The target was a bacterial rubrerythrin diiron-binding domain-containing protein. Its site was a largely helical surface, with a hydrophobic center between an acidic flank and an arginine-rich one.

Target sequence: MYVSELLERCRVLAERSARLYRQLASRFAHDFDRRELCHELAFLEETHANVLREEAEAFRQRDEAGDFLPELGQRVEALEKQLAELEARAADLQSPDDAFATLLALQQTNLEELYDELVLQGDPTFRVVVERLEGVIAEYPRAQAVRSRLSRRKA

Starting 65-residue minibinder: SSKRRFNEDNMDEAIDFAEEEFEELGIDVSEDDLAEFIFIVLTRNASESQVPYLLRIFIKKKGLL

Here is the predicted structure of the unmutated complex.
Amino acid sequence: MYVSELLERCRVLAERSARLYRQLASRFAHDFDRRELCHELAFLEETHANVLREEAEAFRQRDEAGDFLPELGQRVEALEKQLAELEARAADLQSPDDAFATLLALQQTNLEELYDELVLQGDPTFRVVVERLEGVIAEYPRAQAVRSRLSRRKA
Amino acid sequence: SSKRRFNEDNMDEAIDFAEEEFEELGIDVSEDDLAEFIFIVLTRNASESQVPYLLRIFIKKKGLL
Repeated sequence: MYVSELLERCRVLAERSARLYRQLASRFAHDFDRRELCHELAFLEETHANVLREEAEAFRQRDEAGDFLPELGQRVEALEKQLAELEARAADLQSPDDAFATLLALQQTNLEELYDELVLQGDPTFRVVVERLEGVIAEYPRAQAVRSRLSRRKA
Repeated sequence: SSKRRFNEDNMDEAIDFAEEEFEELGIDVSEDDLAEFIFIVLTRNASESQVPYLLRIFIKKKGLL
């Protein structure tokens, strides 16, 4: 699956996850801590969706597919199936205990790790910094400009 | 919804924003790590909304916790 498609499908996953967290929050009327947690997790997934949307738009504007990432493609497909199962469970919740079990299962999907890996593999500059190739980065004019500005701010 | 974007024309604003985000996380960032993070922000032309997200990834991968 190409990066451009991965970004779009992950954006959809993030939006679906956010809706699912809000749906679960409505089932914790008498457990304000769990309800608040669900709202926080929904906001986090909305933030992920916004970032992924901006990334996908950049590829679309350049008319680029990006790299082919088959391993991430398999992870996305597996998580789409898993999220569909959790959505079905959330549609037929019988108790707050069922809602809590669904919440825990949703958190165990670890969608954030998938988004992080997609952003890293889609951005060679970010990957170089993270892999500590500092000598290569120091040769970039923009990196030199940043260090020069930081040095002047200290003076 | 989309906040301002950071580039070389507003680098001081990007630095101020990033320093505030590191401080909120309780991280005493080195000048070298800060420079690397600002380089990422400017190279991506990141928006204000993207900076906290990129920072979380940077911290996790660099082991700054």

All structures and effects described here were predicted, and none was measured. Each round was compared with the baseline, the best design up to that point. Mutated residues always belong to the binder, and the partners they touch belong to the target.

Round 1 combined Leu34 to Arg, Arg44 to Ile and Lys62 to Glu. Leu34 had rested on target Leu150, Arg44 had formed salt bridges with Glu55 and Asp123, and Lys62 had touched Val130 and Arg132. The set was computed to be unfavorable. No reliable pose emerged, but losing two salt bridges and charging a hydrophobic contact were plausible costs.

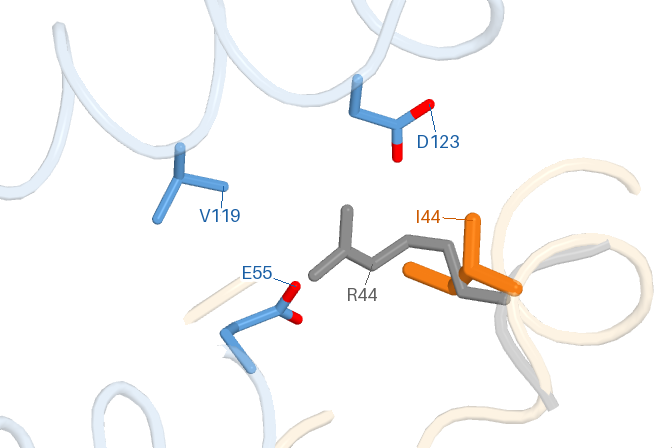
Arg44 to Ile overlaid on the baseline pose near Glu55 and Asp123, with the old side chain gray, the new one orange and target residues blue. Here and below, any dashes link polar atoms that lie close in one sampled model; the text follows the consensus of the predictions, so the two can differ.

Round 2 changed Asp16 to Glu, Phe39 to Leu and Ile40 to Met. Asp16 had paired with target Arg153, Phe39 had nestled among Thr125, Val129, Ile137, Tyr140, Arg142 and Ala143, and Ile40 had met Phe126 and Val129. The variant came out behind in the prediction. Its placement was uncertain, though leucine may have underfilled the space around the ring.

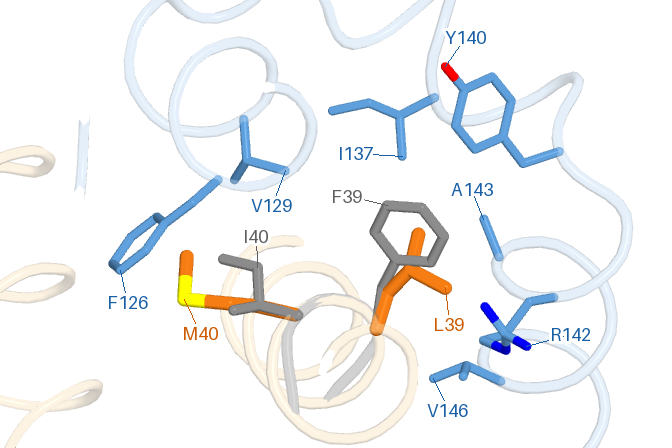
Phe39 to Leu and Ile40 to Met overlaid on the baseline pose near target Phe126, Val129 and Tyr140.

In round 3, Arg5 to Gln accompanied Glu31 to Tyr. Arg5 had bridged to target Glu54, while Glu31 had only grazed Leu150, Ser151 and Lys154. The prediction was essentially unchanged, and the baseline stayed. The new contacts could not be assigned, but both positions may have contributed little.

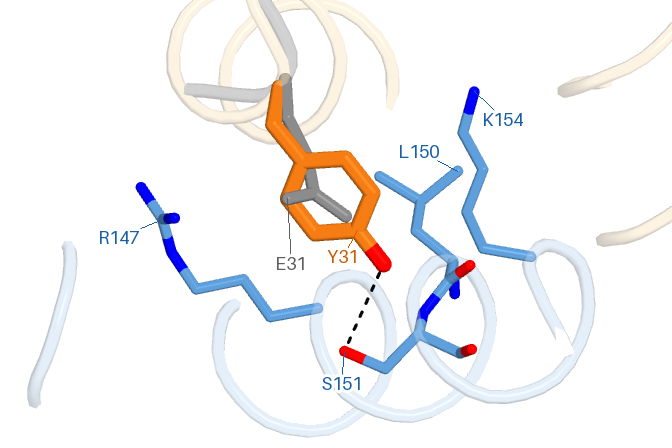
Glu31 to Tyr beside target Leu150, Ser151 and Lys154.

Round 4 tested Glu8 to Gln and Asp12 to Trp. Glu8 had paired with target Arg142, and Asp12 with Arg149 and Arg153. Together the mutations were computed to be unfavorable. The model settled on no clear arrangement; removing two negative charges probably suited this basic flank poorly.

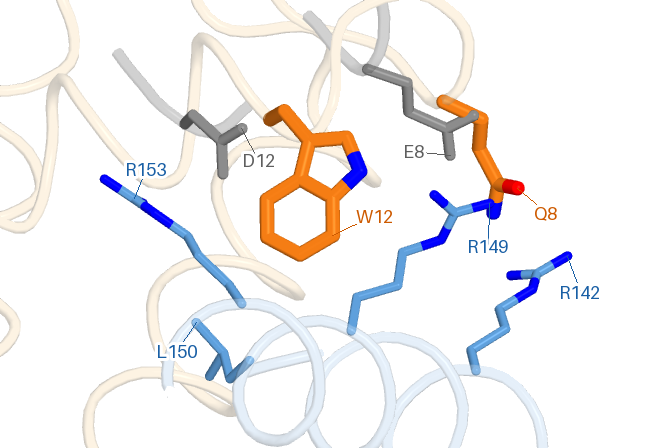
Glu8 to Gln and Asp12 to Trp near target Arg142, Arg149 and Arg153.

Round 5 introduced Asp16 to Gln and Ala35 to Thr. Asp16 had held its salt bridge to target Arg153, and Ala35 had lain against Arg147. This design came out far ahead in the prediction and became the baseline. Gln16 hardly reached Arg153, whereas Thr35 packed against Ile137, Val146 and Arg147. Binder Glu31 and Glu36 gained hydrogen bonds to target Ser151 and the Val136 backbone, respectively, although a few other contacts lapsed. Fuller packing by threonine was a plausible explanation, but neither mutation was tested alone.

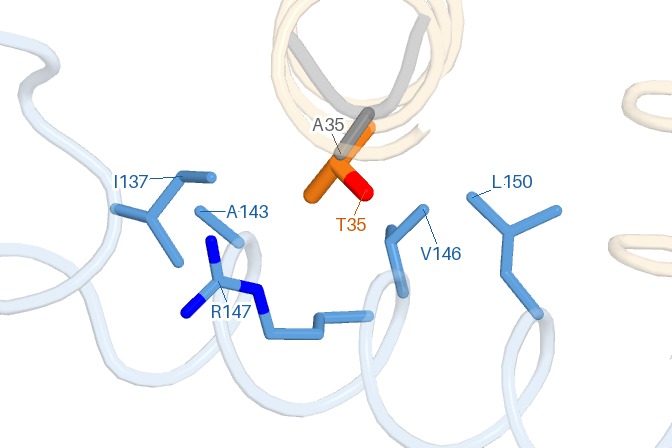
Ala35 to Thr among target Ile137, Val146 and Arg147.

Round 6 comprised Thr35 to Val, Arg56 to Thr and Lys61 to Ile. Thr35 had made the contacts just described, Arg56 had bridged to target Glu112 and Asp116, and Lys61 had lain on Leu120 and Val130. The combination was computed to be strongly unfavorable and gave no dependable pose. Since valine resembles threonine in shape, the lost positive charges were the more obvious suspects.

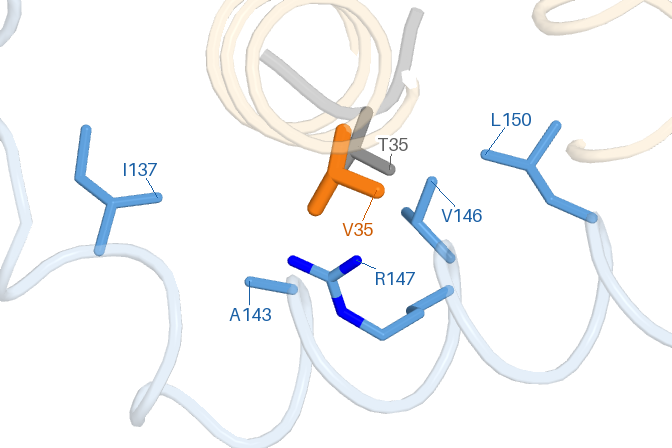
Thr35 to Val among target Ile137, Val146 and Arg147.

Round 7 made Ile15 to Phe, Arg44 to Lys and Tyr53 to Leu. Ile15 had touched target Arg149, Leu150 and Arg153, Arg44 had paired with Glu55 and Asp123, and Tyr53 had covered His48, Val51 and Val119. In the prediction, the variant came out far behind. Its binding mode was unresolved; lysine preserved the charge, so altered packing at 15 or 53 may have mattered more.

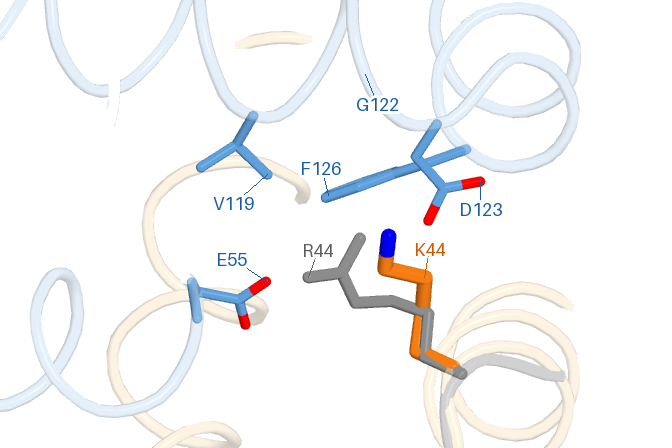
Arg44 to Lys overlaid on the baseline pose near target Glu55 and Asp123.

Round 8 paired Leu34 to Trp with Lys60 to Arg. Leu34 had contacted target Leu150, and Lys60 had bridged to Glu112 and Asp116. The pair was computed to be highly unfavorable. No trustworthy complex resulted, although the bulky indole might have crowded the packing near Leu150.

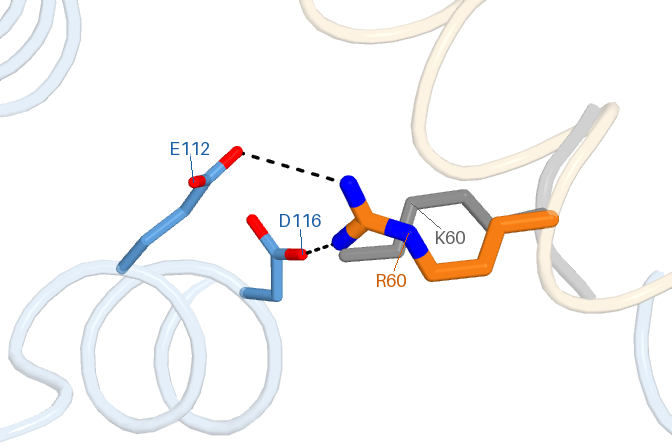
Lys60 to Arg facing target Glu112 and Asp116.

Round 9 applied Ile15 to Lys, Glu36 to Leu and Arg56 to Leu. Ile15 had packed on target Arg149, Leu150 and Arg153, Glu36 had touched Val129, Ile137 and the Val136 backbone, and Arg56 had paired with Glu112 and Asp116. The design came out far behind in the prediction. Leu36 packed against Val129, Val136 and Ile137, but Lys15 retained only Leu150, and Leu56 merely brushed Glu112. Binder Asp12 also lost its bridge to target Arg153. Lost charge pairing and a lysine placed near arginines probably outweighed the hydrophobic contact.

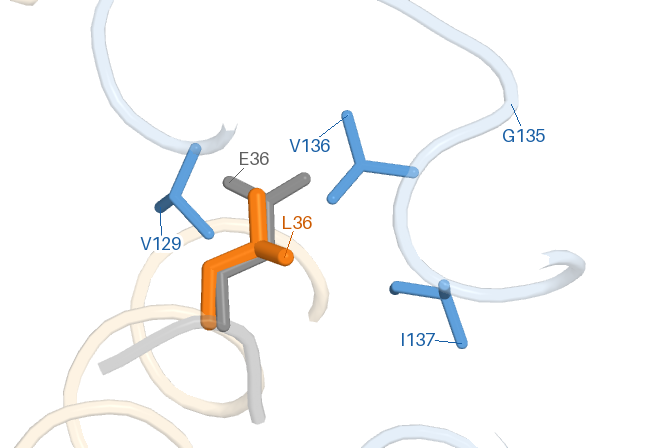
Glu36 to Leu beside target Val129, Val136 and Ile137.

Round 10 brought together Leu42 to Asp, Arg44 to Asn and Ser47 to Arg. Leu42 had made a backbone hydrogen bond with target Arg142, Arg44 had bridged to Glu55 and Asp123, and Ser47 had hydrogen-bonded to Glu54. These changes were computed to be very unfavorable. The pose was indeterminate, but neutral asparagine could not have replaced those salt bridges.

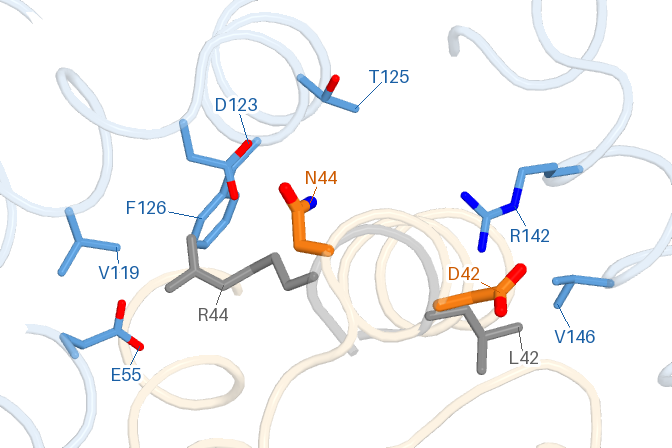
Leu42 to Asp and Arg44 to Asn overlaid on the baseline pose near target Glu55, Asp123 and Arg142.

Round 11 shortened two side chains, Glu8 to Asp and Gln50 to Asn. Glu8 had paired with target Arg142, and Gln50 had hydrogen-bonded to Glu55. The prediction placed the variant far behind, without a credible pose. Both mutations preserved the functional group, suggesting that reach mattered at one or both positions.

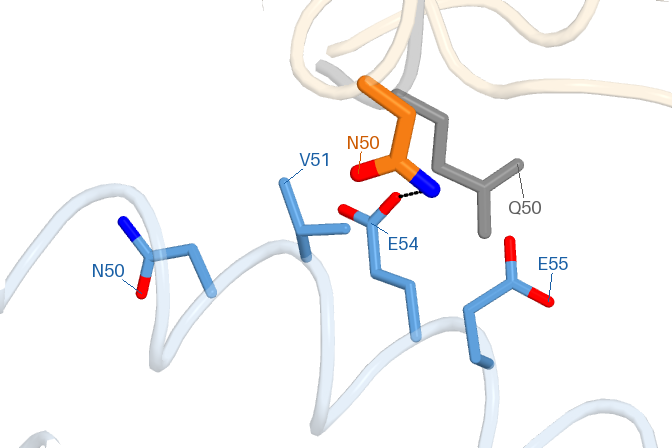
Binder Gln50 to Asn near target Val51, Glu54 and Glu55.

Round 12 involved Glu19 to Asp, Leu42 to Met and Ile57 to Lys. Glu19 had bridged to target Arg153, the Leu42 backbone had bonded to Arg142, and Ile57 had packed against Asp116, Val119, Leu120 and Phe126. The effect was computed to be strongly unfavorable. Contacts could not be established, but lysine may have put a charge into a mostly nonpolar patch.

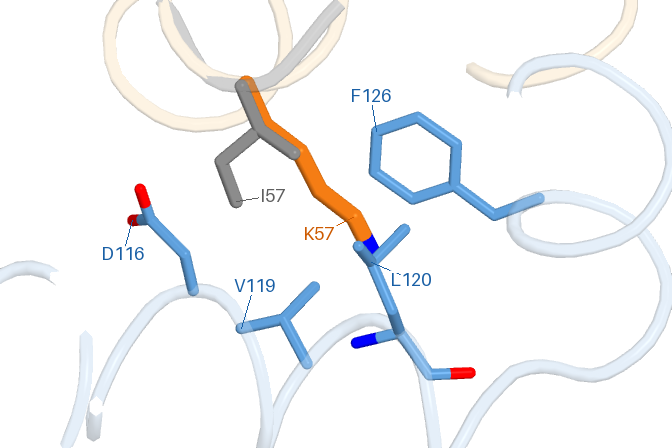
Ile57 to Lys overlaid on the baseline pose near target Val119, Leu120 and Phe126.

Round 13 consisted of Gln16 to Asp, Ile40 to Val and Ser49 to Ala. Gln16 had skimmed target Arg153, Ile40 had rested on Phe126 and Val129, and Ser49 had hydrogen-bonded to Glu54. The design came out ahead in the prediction, and all three mutations were carried forward. Asp16 restored the Arg153 salt bridge, Val40 kept both partners, and Ala49 made no lasting contact. Binder Phe39 and Phe58 gained target Val136 and Val129, respectively. The recovered charge pair may have helped, as may alanine's preference for helices.

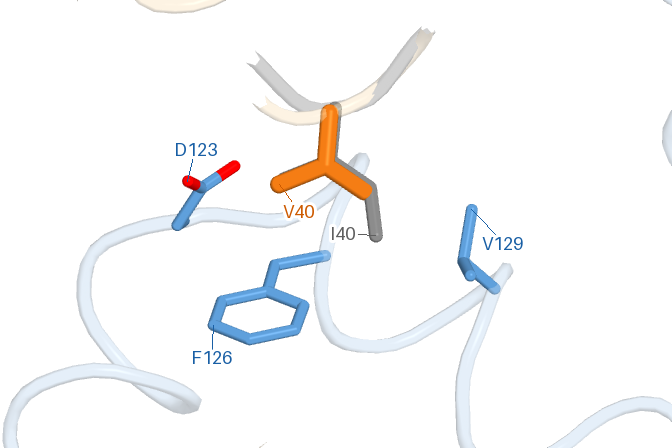
Ile40 to Val against target Phe126 and Val129.

Round 14 tried Arg5 to Asp, Asp32 to Leu and Phe58 to Leu. Arg5 had scarcely touched target Glu54, Asp32 had met Ile137 and bridged to Arg147, and Phe58 had covered Phe126 and Val129. The trio was computed to be very unfavorable. Although the geometry remained uncertain, the loss of a salt bridge and an aromatic ring offered possible reasons.

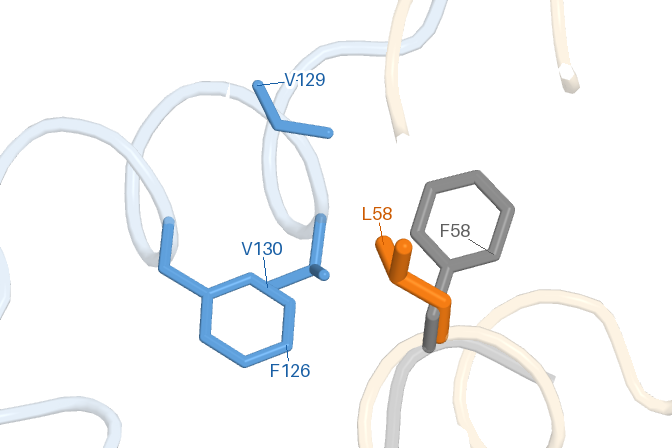
Phe58 to Leu overlaid on the baseline pose near target Phe126 and Val129.

Round 15 replaced three aromatics: Phe39 to Met, Tyr53 to Ala and Phe58 to Arg. Phe39 had sat among target Thr125, Val129, Val136, Tyr140, Arg142 and Ala143, Tyr53 on His48, Val51 and Val119, and Phe58 on Phe126 and Val129. This variant came out far behind in the prediction and could not be placed reliably. It probably gave up too much hydrophobic packing.

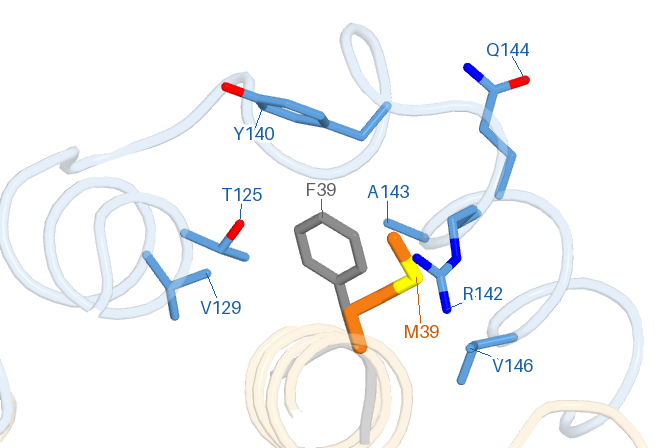
Phe39 to Met overlaid on the baseline pose near target Val129, Tyr140 and Arg142.

Round 16 combined Glu36 to Gly, Phe37 to Ile and Tyr53 to Met. Glu36 had lain against target Val129, Val136 and Ile137, Phe37 had lacked a consistent partner, and Tyr53 had touched His48, Val51 and Val119. The set was computed to be favorable and became the baseline. Gly36 only grazed Val129 and Leu133, Ile37 reached Phe126, and Met53 retained Val51 and Val119. Binder Glu31 gained contacts with target Leu150 and the Ser151 backbone, while Lys60 lost its bridge to target Glu112. Removing an acid from nonpolar surroundings and adding packing on Phe126 may both have contributed.

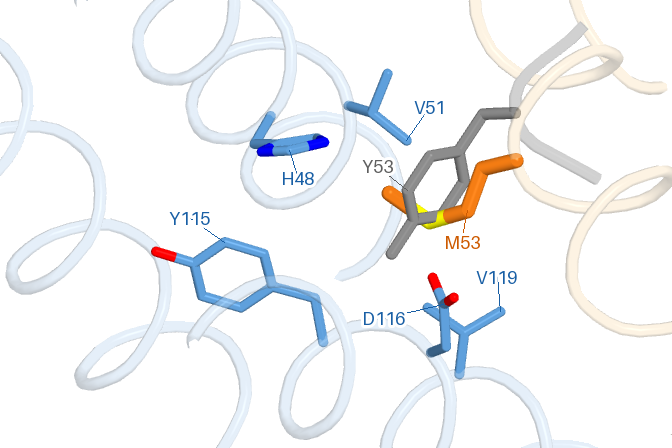
Tyr53 to Met near target His48, Val51 and Val119.

Round 17 examined Arg44 to Lys, Gln50 to His and Ile59 to Ala. Arg44 had bridged to target Glu55 and Asp123, Gln50 had touched Glu54 and hydrogen-bonded to Glu55, and Ile59 had made no persistent contact. The variant came out level in the prediction and was not adopted. Lys44 kept both bridges, His50 kept the hydrogen bond and touched Val51, and Ala59 remained without a partner. These preserved interactions probably explained the tie.

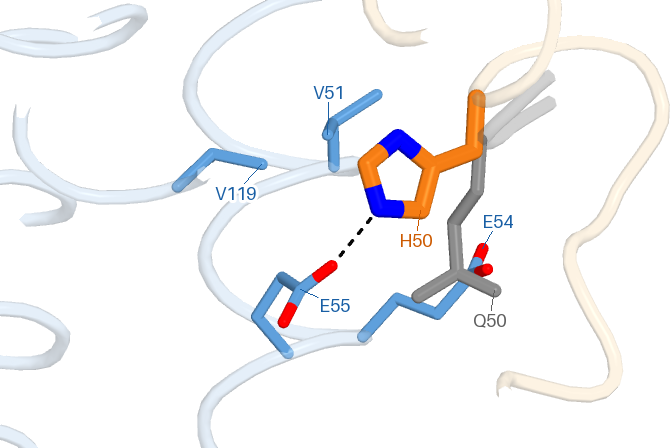
Gln50 to His near target Val51, Glu54 and Glu55.

The best design was that of round 16, which came out far ahead of the start and had a confidently predicted interface. It differed by Ala35 to Thr, Glu36 to Gly, Phe37 to Ile, Ile40 to Val, Ser49 to Ala and Tyr53 to Met.

Final sequence: SSKRRFNEDNMDEAIDFAEEEFEELGIDVSEDDLTGIIFVVLTRNASEAQVPMLLRIFIKKKGLL

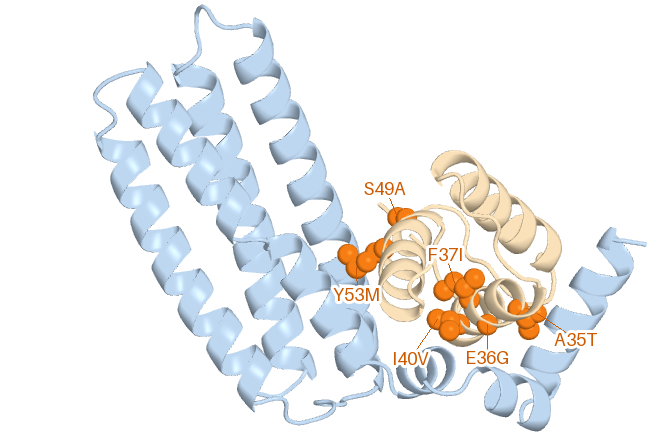
The final complex, with the target pale blue, the binder pale orange and side chains that differ from the start as orange spheres.

Because mutations were always grouped, preferences at single positions remained inferences. The predictions favored a hydrophobic binder center, with Phe39 between target Val129 and Tyr140, and Ile37, Val40, Leu54, Ile57 and Phe58 around target Phe126. Binder Thr35 suited target Ile137 and Val146, Ile15 and Leu34 suited Leu150, and Met53 suited Val51 and Val119.

On the flanks, the predictions favored acids at binder positions 8, 12, 16, 19 and 32, facing target Arg142, Arg147, Arg149 and Arg153. Opposite these, they favored arginine or lysine at binder position 44 for target Glu55 and Asp123, glutamine or histidine at 50 for Glu55, and positive charges at 56 and 60 for Glu112 and Asp116. They argued against placing charges at hydrophobic contacts, enlarging binder residues 15 or 34, shortening the polar side chains at 8 or 50, and replacing Phe39 or Phe58.